# Nanobody mutations against a bacterial CPCC domain protein

The target was a bacterial cysteine-rich CPCC domain-containing protein, possibly just one domain of it, and the binder was a 126-residue nanobody.

Target sequence: MAVDASLHACPCCGKRTLPERGHYDICDNCDWEDDPSQESSPDRGGGANVVSLEEARKNYAKYGVSDPVDCTR

Starting nanobody: QVQLQESGGGLVQAGGSLRLSCAASGRTSSIYAMGWYRQAPGKEREFVATIARYGRTNYADSVKGRFTISRDNAKNTVYLQMNSLKPEDTAVYYCAAIRSKRLFREGIGVENVDYWGQGTQVTVSS

Predicted complex (target, then binder):
């Protein structure tokens, strides 16, 4: 689909998974929900995601997901 | 922005089975959980089953052991396998989608559902 080149990078993992930025879409790679307030305040938890963006990035680097506690089944 | 289309409803004898399907289209990347609710004549719409993005399921006590929810992530489709059907299961079954991880954490009541399908009738004859 022509839209592949127009996918946007996830703020947490950097993969092009989001159809738009800042619209609460959930990244298919790392499960980060793209809450614009958490992107604007990267140290803030308790938004759409329990963890902050800063913490999610560290989690992704270590575990391959934005929140390993939230992603357990 | 999200459209939900149910199928699979119908008339069945008590003790029988039906499988409902719900296909989501539109902005499906914003959907965290999908599920089924039902409304019998003269009653309020009630929770039946949900399945979250990573497969966590929840069931109403009245359907545990008889109904199984499942999903196909590639097709954005959820299924409800309904076995051992009883006349009390007669209702309009609504597909539901919950967009936010935050809302899903707060509960599965009807007030937390973001999108509804138009419903499919299930009638279980005695």
């Amino acid at each position: 689909m022509a839209v592949d080149a127009s996918l946007h990078a996830c703020p947490c993992c950097g993969k092009r998974t989001l159809p738009e930025r800042g619209h609460y879409d959930i990244c298919d790679n790392c499960d980060w929900e793209d809450d614009p307030s958490q992107e604007s305040s990267p140290d803030r938890g308790g938004g759409a995601n329990v963890v902050s963006l800063e913490e999610a990035r560290k989690n992704y680097a270590k575990y391959g997901v934005s929140d390993p506690v939230d992603c357990t089944r | 922005q999200v459209q939900l289309q149910e199928s699979g409803g119908g008339l069945v004898q008590a003790g029988g089975s039906l499988r409902l399907s719900c296909a989501a289209s539109g902005r499906t990347s914003s959907i965290y959980a999908m599920g089924w609710y039902r409304q019998a004549p003269g009653k309020e719409r009630e929770f039946v089953a949900t399945i979250a993005r990573y497969g966590r399921t929840n069931y109403a006590d009245s359907v545990k052991g008889r109904f199984t929810i499942s999903r196909d992530n590639a097709k954005n489709t959820v299924y409800l396998q309904m076995n051992s059907l009883k006349p009390e299961d007669t209702a309009v079954y609504y597909c539901a989608a919950i967009r936010s991880k935050r809302l899903f954490r707060e509960g599965i009541g009807v007030e937390n559902v973001d999108y509804w399908g138009q419903g499919t009738q299930v009638t279980v004859s005695s």

The modelled site on the target comprised strand residues Tyr24 to Ile26, Asp31 and Glu33, loop residues including Pro19, Glu20, Asp28 and Gly46 to Val50, and helical Asp70. All structures and binding effects described here were computed, and none was measured in a laboratory.

Each mutant was built on and compared with the best design so far, called the reference. Numbering runs sequentially along each chain, with no antibody scheme, and residues are the nanobody's unless assigned to the target.

## Ser30→Tyr/Tyr54→Arg/Asp114→Ala

The sequence containing Ser30→Tyr/Tyr54→Arg/Asp114→Ala was predicted to bind more tightly than the starting nanobody, which could not be placed reliably on the target. In CDR1, Tyr30 lay against target Tyr24 and Asp25. In CDR2, Arg54 formed a salt bridge with target Asp31, met target Cys71 and hydrogen-bonded to the backbone of target Asn29. Ala114 in CDR3 made no lasting contact.

Adding a positive charge and removing a negative one plausibly suited this acidic surface, though no single mutation could be credited. All three were carried forward.

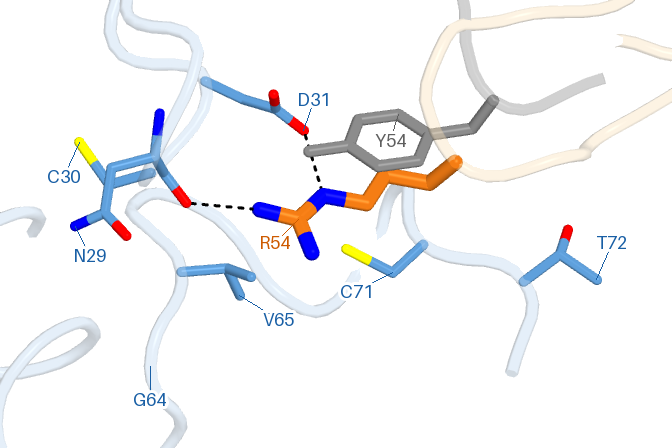
Tyr54→Arg near target Asn29, Asp31 and Cys71, with the old side chain gray, the new one orange and target residues blue. Here and below, any dashes link polar atoms that lie close in one sampled model; the text counts only contacts that most of the models share.

## Ser29→Arg

The predicted affinity with Ser29→Arg trailed that of the reference. Ser29 in CDR1 had nestled against target Asp25 and hydrogen-bonded to it, while pairing backbone to backbone with target Ile26. The mutant had no convincing binding mode. Despite its complementary charge, arginine probably could not reproduce that close fit to the strand.

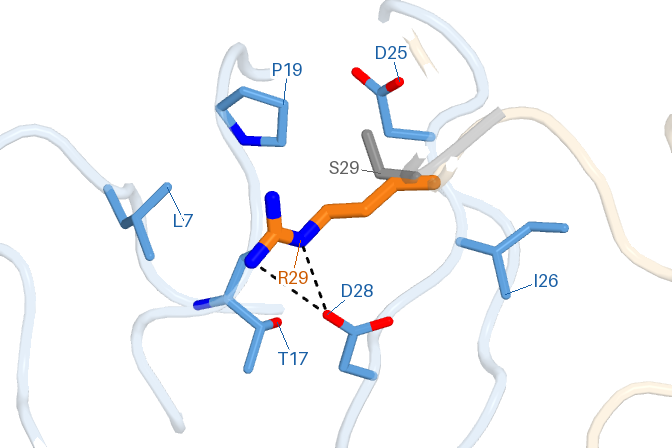
Ser29→Arg beside target Pro19, Asp25 and Ile26.

## Arg53→Ile

Engineered into the reference, Arg53→Ile roughly preserved modelled binding. Arg53 in CDR2 had rested on target Ile26 and formed a salt bridge with target Asp28, whereas isoleucine leaned on target Asp31. The salt bridge therefore seemed replaceable, but with nothing gained, Arg53 stayed.

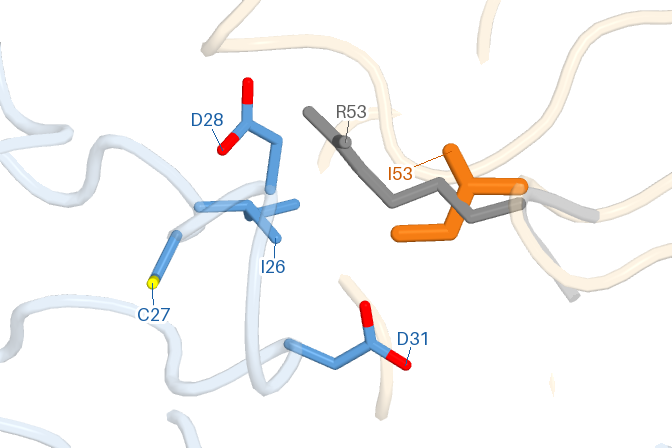
Arg53→Ile with target Ile26, Asp28 and Asp31.

## Ser29→Ala/Arg54→Tyr/Arg56→Gly

The computed effect of Ser29→Ala/Arg54→Tyr/Arg56→Gly was strongly unfavorable for binding, and no dependable complex emerged. Alanine lacked the hydroxyl that Ser29 could offer target Asp25, and tyrosine lacked the charge that Arg54 had paired with target Asp31. Arg56 in CDR2 had only grazed target Val69 and Thr72. The first two losses looked more serious, but this mutant could not separate them and was discarded.

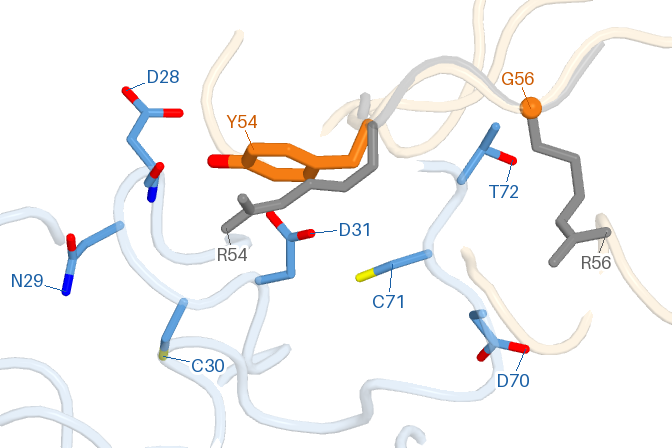
Arg54→Tyr/Arg56→Gly laid onto the earlier pose, near target Asp31, Cys71 and Thr72.

## Arg56→Gly

The variant with Arg56→Gly alone was predicted to associate more readily than the reference, which pointed to the other mutations as the cause of the preceding loss. Glycine merely brushed target Arg73. Elsewhere, Arg53 gained a salt bridge to target Asp31, while Arg105 lost one to target Asp70. Removing a long, little-used side chain may have let CDR2 settle differently. Gly56 joined the reference.

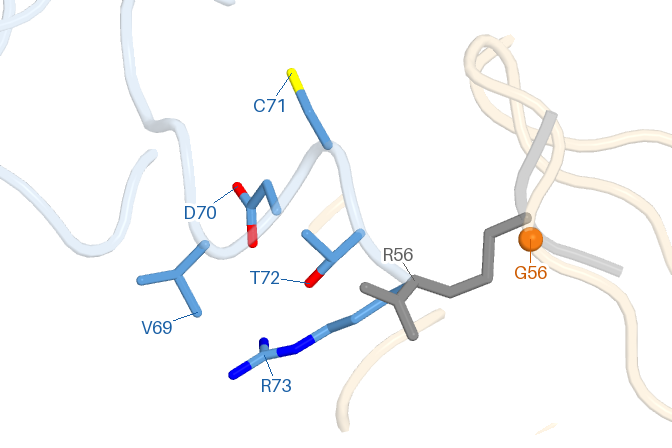
Arg56→Gly alongside target Val69 to Arg73.

## Ser29→Gly

In the Ser29→Gly mutant, predicted binding was greatly diminished, and the nanobody found no trustworthy position. Glycine removed the side chain facing target Asp25, and its flexibility may also have undermined the backbone pairing with target Ile26. Being small was apparently not enough, and Ser29 stayed.

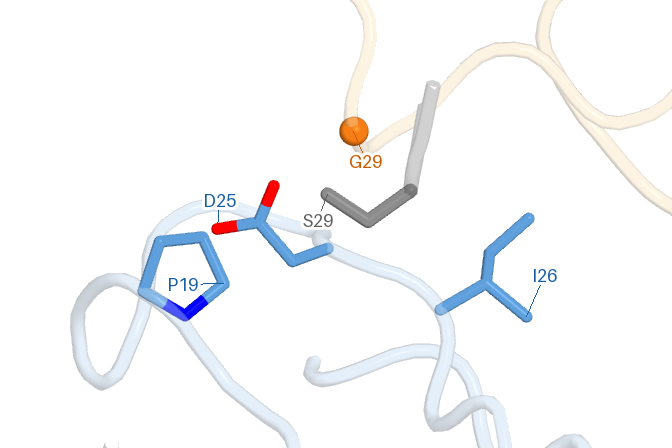
Ser29→Gly with target Pro19, Asp25 and Ile26.

## Ala52→Tyr/Arg102→Asn

The sequence containing Ala52→Tyr/Arg102→Asn bound with about unchanged tightness in the prediction. In CDR2, Tyr52 packed against target Arg73, which alanine had scarcely reached. In CDR3, Asn102 gave up arginine's light touch on target Gly47 and Ala48. Tyr32 also lost its packing on target Ile26, and Lys101 its hydrogen bond to target Asn49. Gains and losses may have cancelled, and neither mutation was kept.

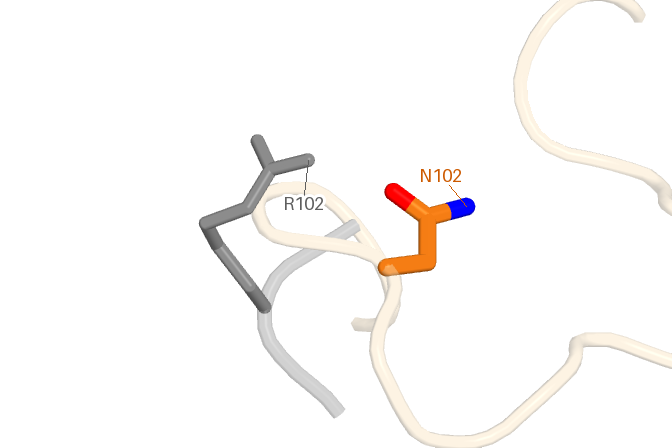
Arg102→Asn with the old binder laid onto the new pose and no target residue close enough to draw.

## Ser100→Gly

The predicted affinity conferred by Ser100→Gly exceeded that of the reference. This CDR3 position was peripheral: serine had skimmed target Glu33, and glycine skimmed target Ile26 and Glu33. Further along the loop, however, Arg105 gained a hydrogen bond to the backbone of target Gly47, suggesting an indirect benefit through loop conformation. Gly100 was carried forward.

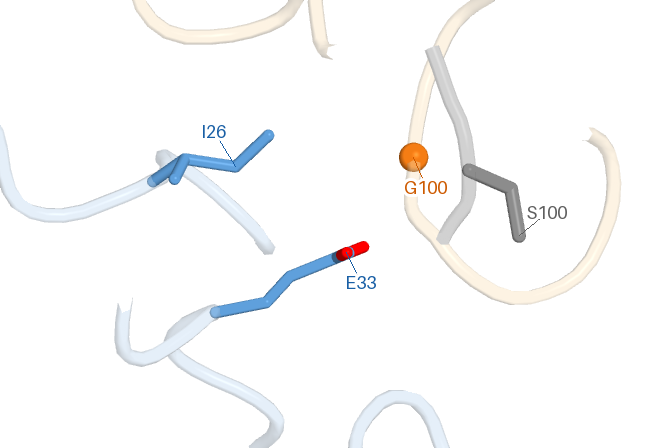
Ser100→Gly near target Ile26 and Glu33.

## Tyr30→Ser

Introduced into the reference, Tyr30→Ser loosened modelled binding. Packing against target Tyr24 and Asp25 dwindled to glancing contact along that strand, and a new hydrogen bond from Arg53 to the backbone of target Ile26 did not make up for it. This single reversion supported Tyr30 in its own right, probably for the broad surface of its ring, and the tyrosine remained.

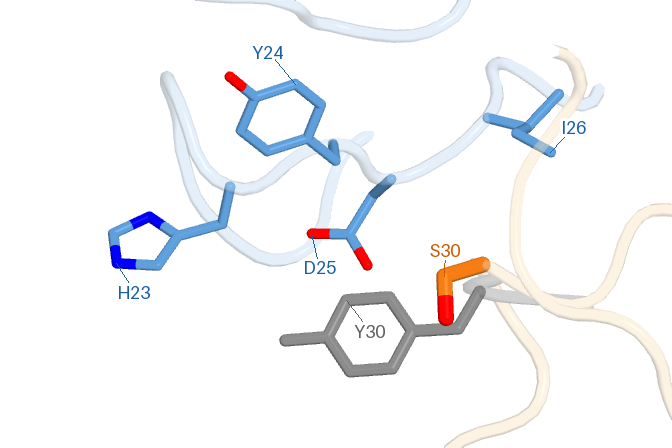
Tyr30→Ser beside target His23 to Ile26.

## Arg27→His/Arg54→Tyr/Gly100→Leu

Arg27→His/Arg54→Tyr/Gly100→Leu was computed to be highly unfavorable for binding, leaving no credible docked arrangement. Arg27 in CDR1 had formed salt bridges with target Glu20 and Asp25, which a shorter, mostly neutral histidine would struggle to replace. Arg54 had lain against target Asp31, and leucine added bulk where Gly100 had approached target Ile26 and Glu33. Lost positive charge was a plausible but unisolated cause. The reference stood.

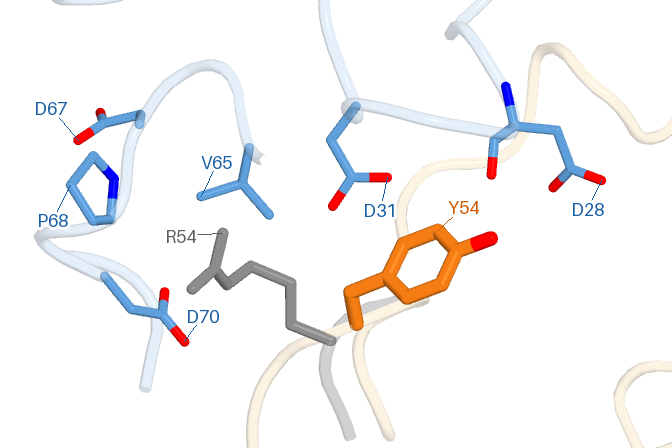
Arg54→Tyr laid onto the earlier pose, near target Asp28, Asp31, Val65 and Asp70.

## Ala52→Ser/Phe104→Tyr

The Ala52→Ser/Phe104→Tyr variant was predicted to associate more readily than the reference. Each mutation added a hydroxyl, in CDR2 and CDR3 respectively, yet neither position held a consistent target contact before or after. Arg102 did gain packing against target Gly47, but the contacts did not reveal why, or which mutation mattered. Both entered the reference.

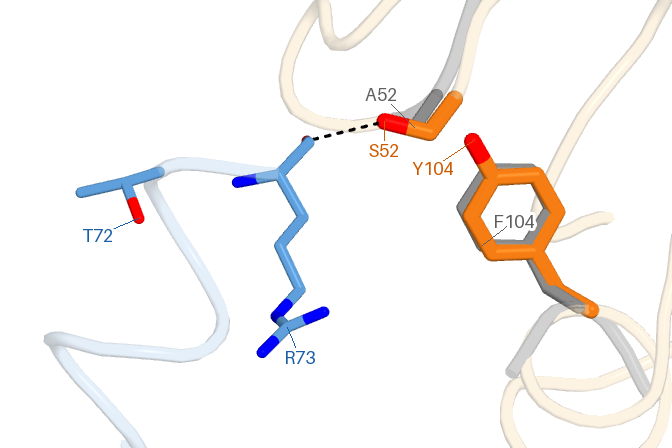
Ala52→Ser/Phe104→Tyr with target Thr72 and Arg73.

## Tyr30→Ser/Arg54→Tyr

In the Tyr30→Ser/Arg54→Tyr mutant, computed binding was sharply diminished. Ser30 again gave up the packing on target Tyr24 and Asp25, and Arg27 no longer packed against target Glu20. Tyr54 actually rested on target Asp31 and hydrogen-bonded to it, whereas Arg54 by now only grazed target Asp31 and Val65.

The drop exceeded that for Tyr30→Ser alone on an earlier reference, hinting that Arg54 contributed a longer-range electrostatic attraction. Neither mutation was retained.

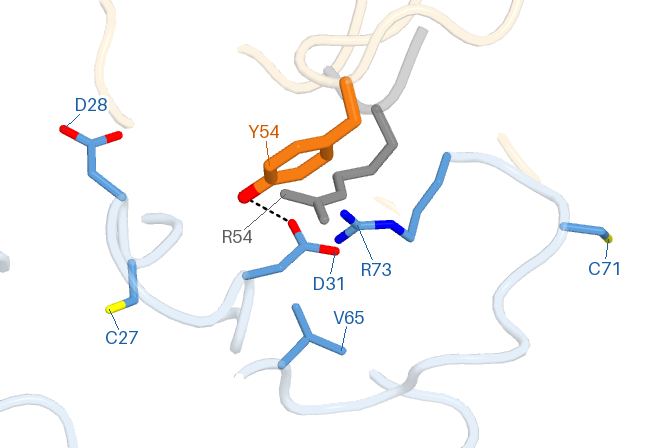
Arg54→Tyr near target Asp28, Asp31 and Val65.

## Arg27→Tyr

The sequence containing Arg27→Tyr was predicted to bind more loosely. Tyrosine lay against target Pro19 and Asp25 and hydrogen-bonded to the latter, but the salt bridges to target Glu20 and Asp25 were gone, as was the packing of Tyr30 on target Asp25. New contacts from Ser29 to target Pro19 and from Arg53 to the backbone of target Ile26 did not compensate. This acidic patch appeared to prefer a cation, and Arg27 stayed.

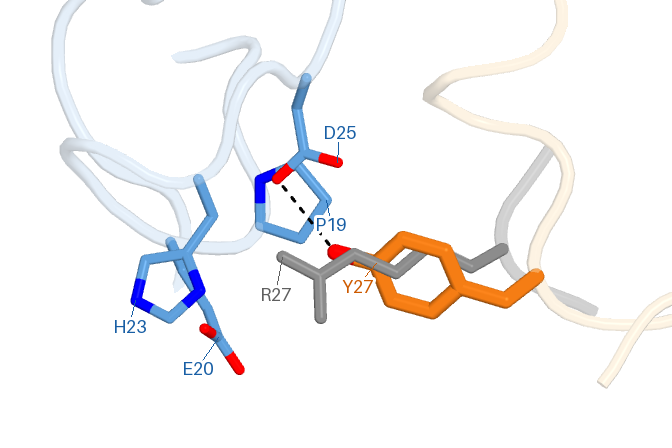
Arg27→Tyr with target Pro19, Glu20, His23 and Asp25.

## Tyr30→Met/Ile31→Val/Arg54→Asn

The modelled affinity with Tyr30→Met/Ile31→Val/Arg54→Asn fell short of the reference. Met30 only brushed target Tyr24 to Ile26, suggesting that a flexible chain substituted poorly for the ring. Val31 in CDR1, like isoleucine, hardly reached target Ile26. Asn54 gave up the positive charge but hydrogen-bonded to the backbone of target Asp70. Ser29 gained packing on target Pro19, and Lys101 a salt bridge to target Asp31. The net loss could not be assigned to one mutation, and all were dropped.

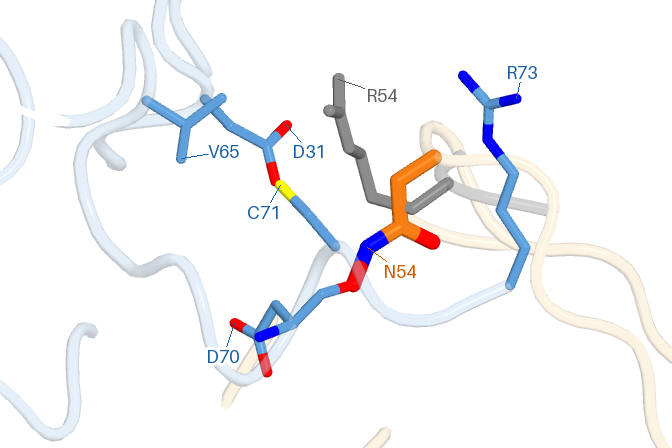
Arg54→Asn near target Asp31, Val65 and Asp70.

## Tyr30→Ser/Ser52→Ala/Gly100→Ser

Built into the reference, Tyr30→Ser/Ser52→Ala/Gly100→Ser greatly loosened predicted binding. Ser30 kept only faint contact with target Asp25 and Ile26, position 52 remained unengaged, and Ser100 just reached target Glu33. Arg102 lost its packing against target Gly47. Each reversion undid all or part of an earlier gain, so their costs may have accumulated. The reference was unchanged.

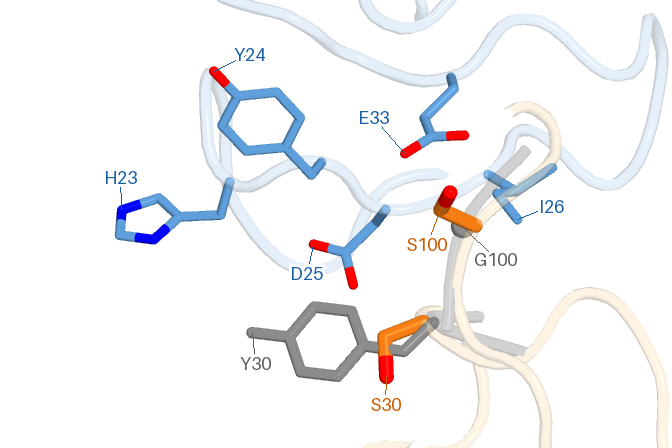
Tyr30→Ser/Gly100→Ser with target Tyr24, Asp25, Ile26 and Glu33.

## Arg54→Tyr/Lys101→Gln/Val110→Ile

The predicted effect of Arg54→Tyr/Lys101→Gln/Val110→Ile was severely unfavorable for binding, with no well-defined complex. Lys101 in CDR3 had hydrogen-bonded to target Asn49 and the backbone of target Asp31, and through its own backbone to target Glu33. Val110, in the same loop, had made no persistent contact. Removing two positive charges facing an acidic target could explain the result, but Lys101 was never changed alone. The mutant was set aside.

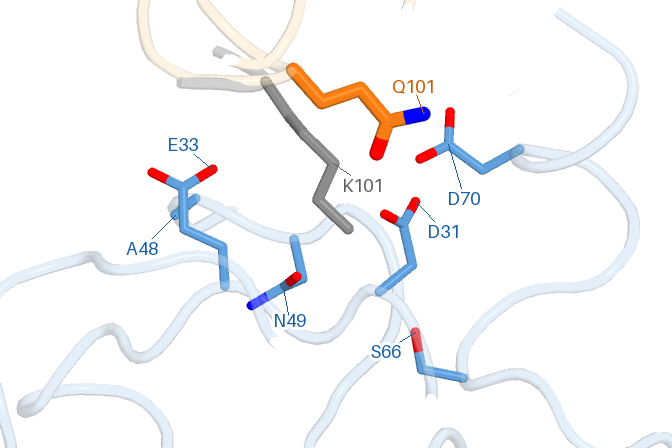
Lys101→Gln laid onto the earlier pose, near target Asp31, Glu33 and Asn49.

## Ser29→Ile

The Ser29→Ile variant was computed to associate far less readily than the reference and could not be docked with confidence. Isoleucine offered no hydroxyl to target Asp25, and its branched side chain may have crowded the backbone pairing with target Ile26. Taken with the other replacements, this suggested a need for both compactness and hydrogen bonding. Ser29 was kept.

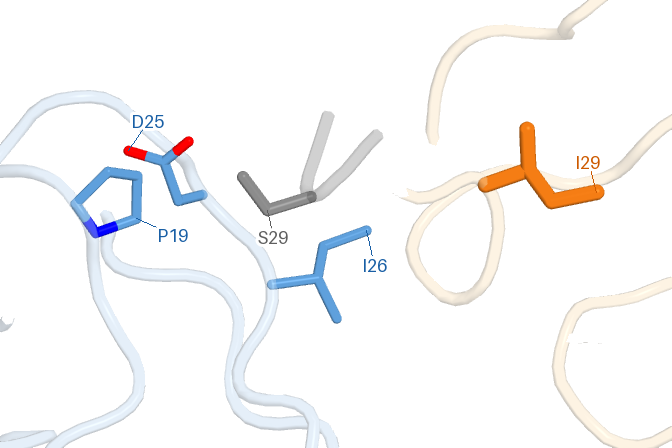
Ser29→Ile laid onto the earlier pose, beside target Pro19, Asp25 and Ile26.

## Gly100→His

In the Gly100→His mutant, predicted binding was essentially preserved. Where glycine had made only marginal contact, histidine packed against target Tyr24 and hydrogen-bonded to target Glu33. Meanwhile, Arg102 lost its packing on target Gly47, and Arg105 its hydrogen bond to that residue's backbone. Position 100 thus had room for a larger residue, apparently trading contacts along the loop for local ones. Gly100 remained.

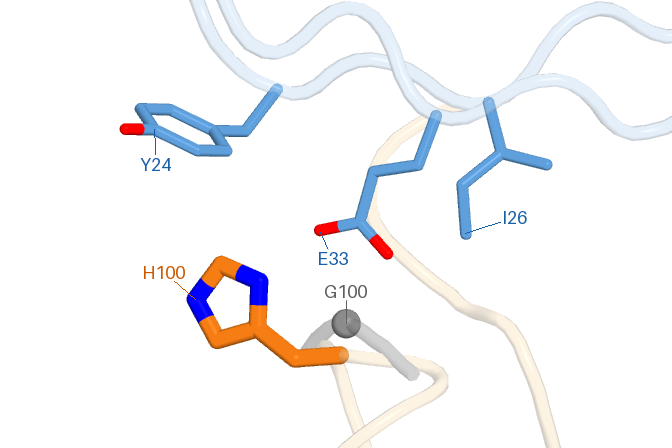
Gly100→His with target Tyr24, Ile26 and Glu33.

## The best design and what the target favors

The best design carried Ser30→Tyr/Ala52→Ser/Tyr54→Arg/Arg56→Gly/Ser100→Gly/Phe104→Tyr/Asp114→Ala. Its predicted binding was far better than that of the starting nanobody, although confidence in the modelled interface was only moderate.

Final nanobody: QVQLQESGGGLVQAGGSLRLSCAASGRTSYIYAMGWYRQAPGKEREFVATISRRGGTNYADSVKGRFTISRDNAKNTVYLQMNSLKPEDTAVYYCAAIRGKRLYREGIGVENVAYWGQGTQVTVSS

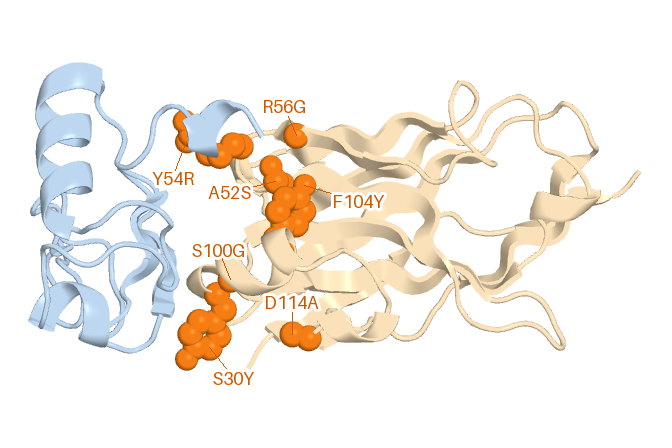
The whole final complex, with the target pale blue, the nanobody pale orange and side chains that differ from the start as orange spheres.

The predictions most clearly favored a CDR1 fitted to the target's Tyr24 to Ile26 strand. That meant a cationic Arg27 for target Glu20 and Asp25, a compact, hydrogen-bonding Ser29 for target Asp25 and Ile26, and an aromatic Tyr30 over target Tyr24 and Asp25. Tyr32, never mutated, added packing on target Ile26.

In CDR2, they favored glycine over arginine at 56 and, on the evidence of combined mutations only, arginine at 54. Arg53 engaged target Ile26 and Asp28 but tolerated isoleucine. In CDR3, Lys101 bonded to target Asp31, Glu33 and Asn49, while Arg102 and Arg105 met the target's Gly47 to Val50 loop, though none of these was tested singly. Glycine at 100 did better than serine, and histidine about as well as glycine.

Overall, the predictions favored keeping positive charge opposite the target's acidic patches, without assuming that arginine helps everywhere. They argued against replacing Ser29, removing the ring at 30, neutralizing Arg27 or, less certainly, returning tyrosine to 54.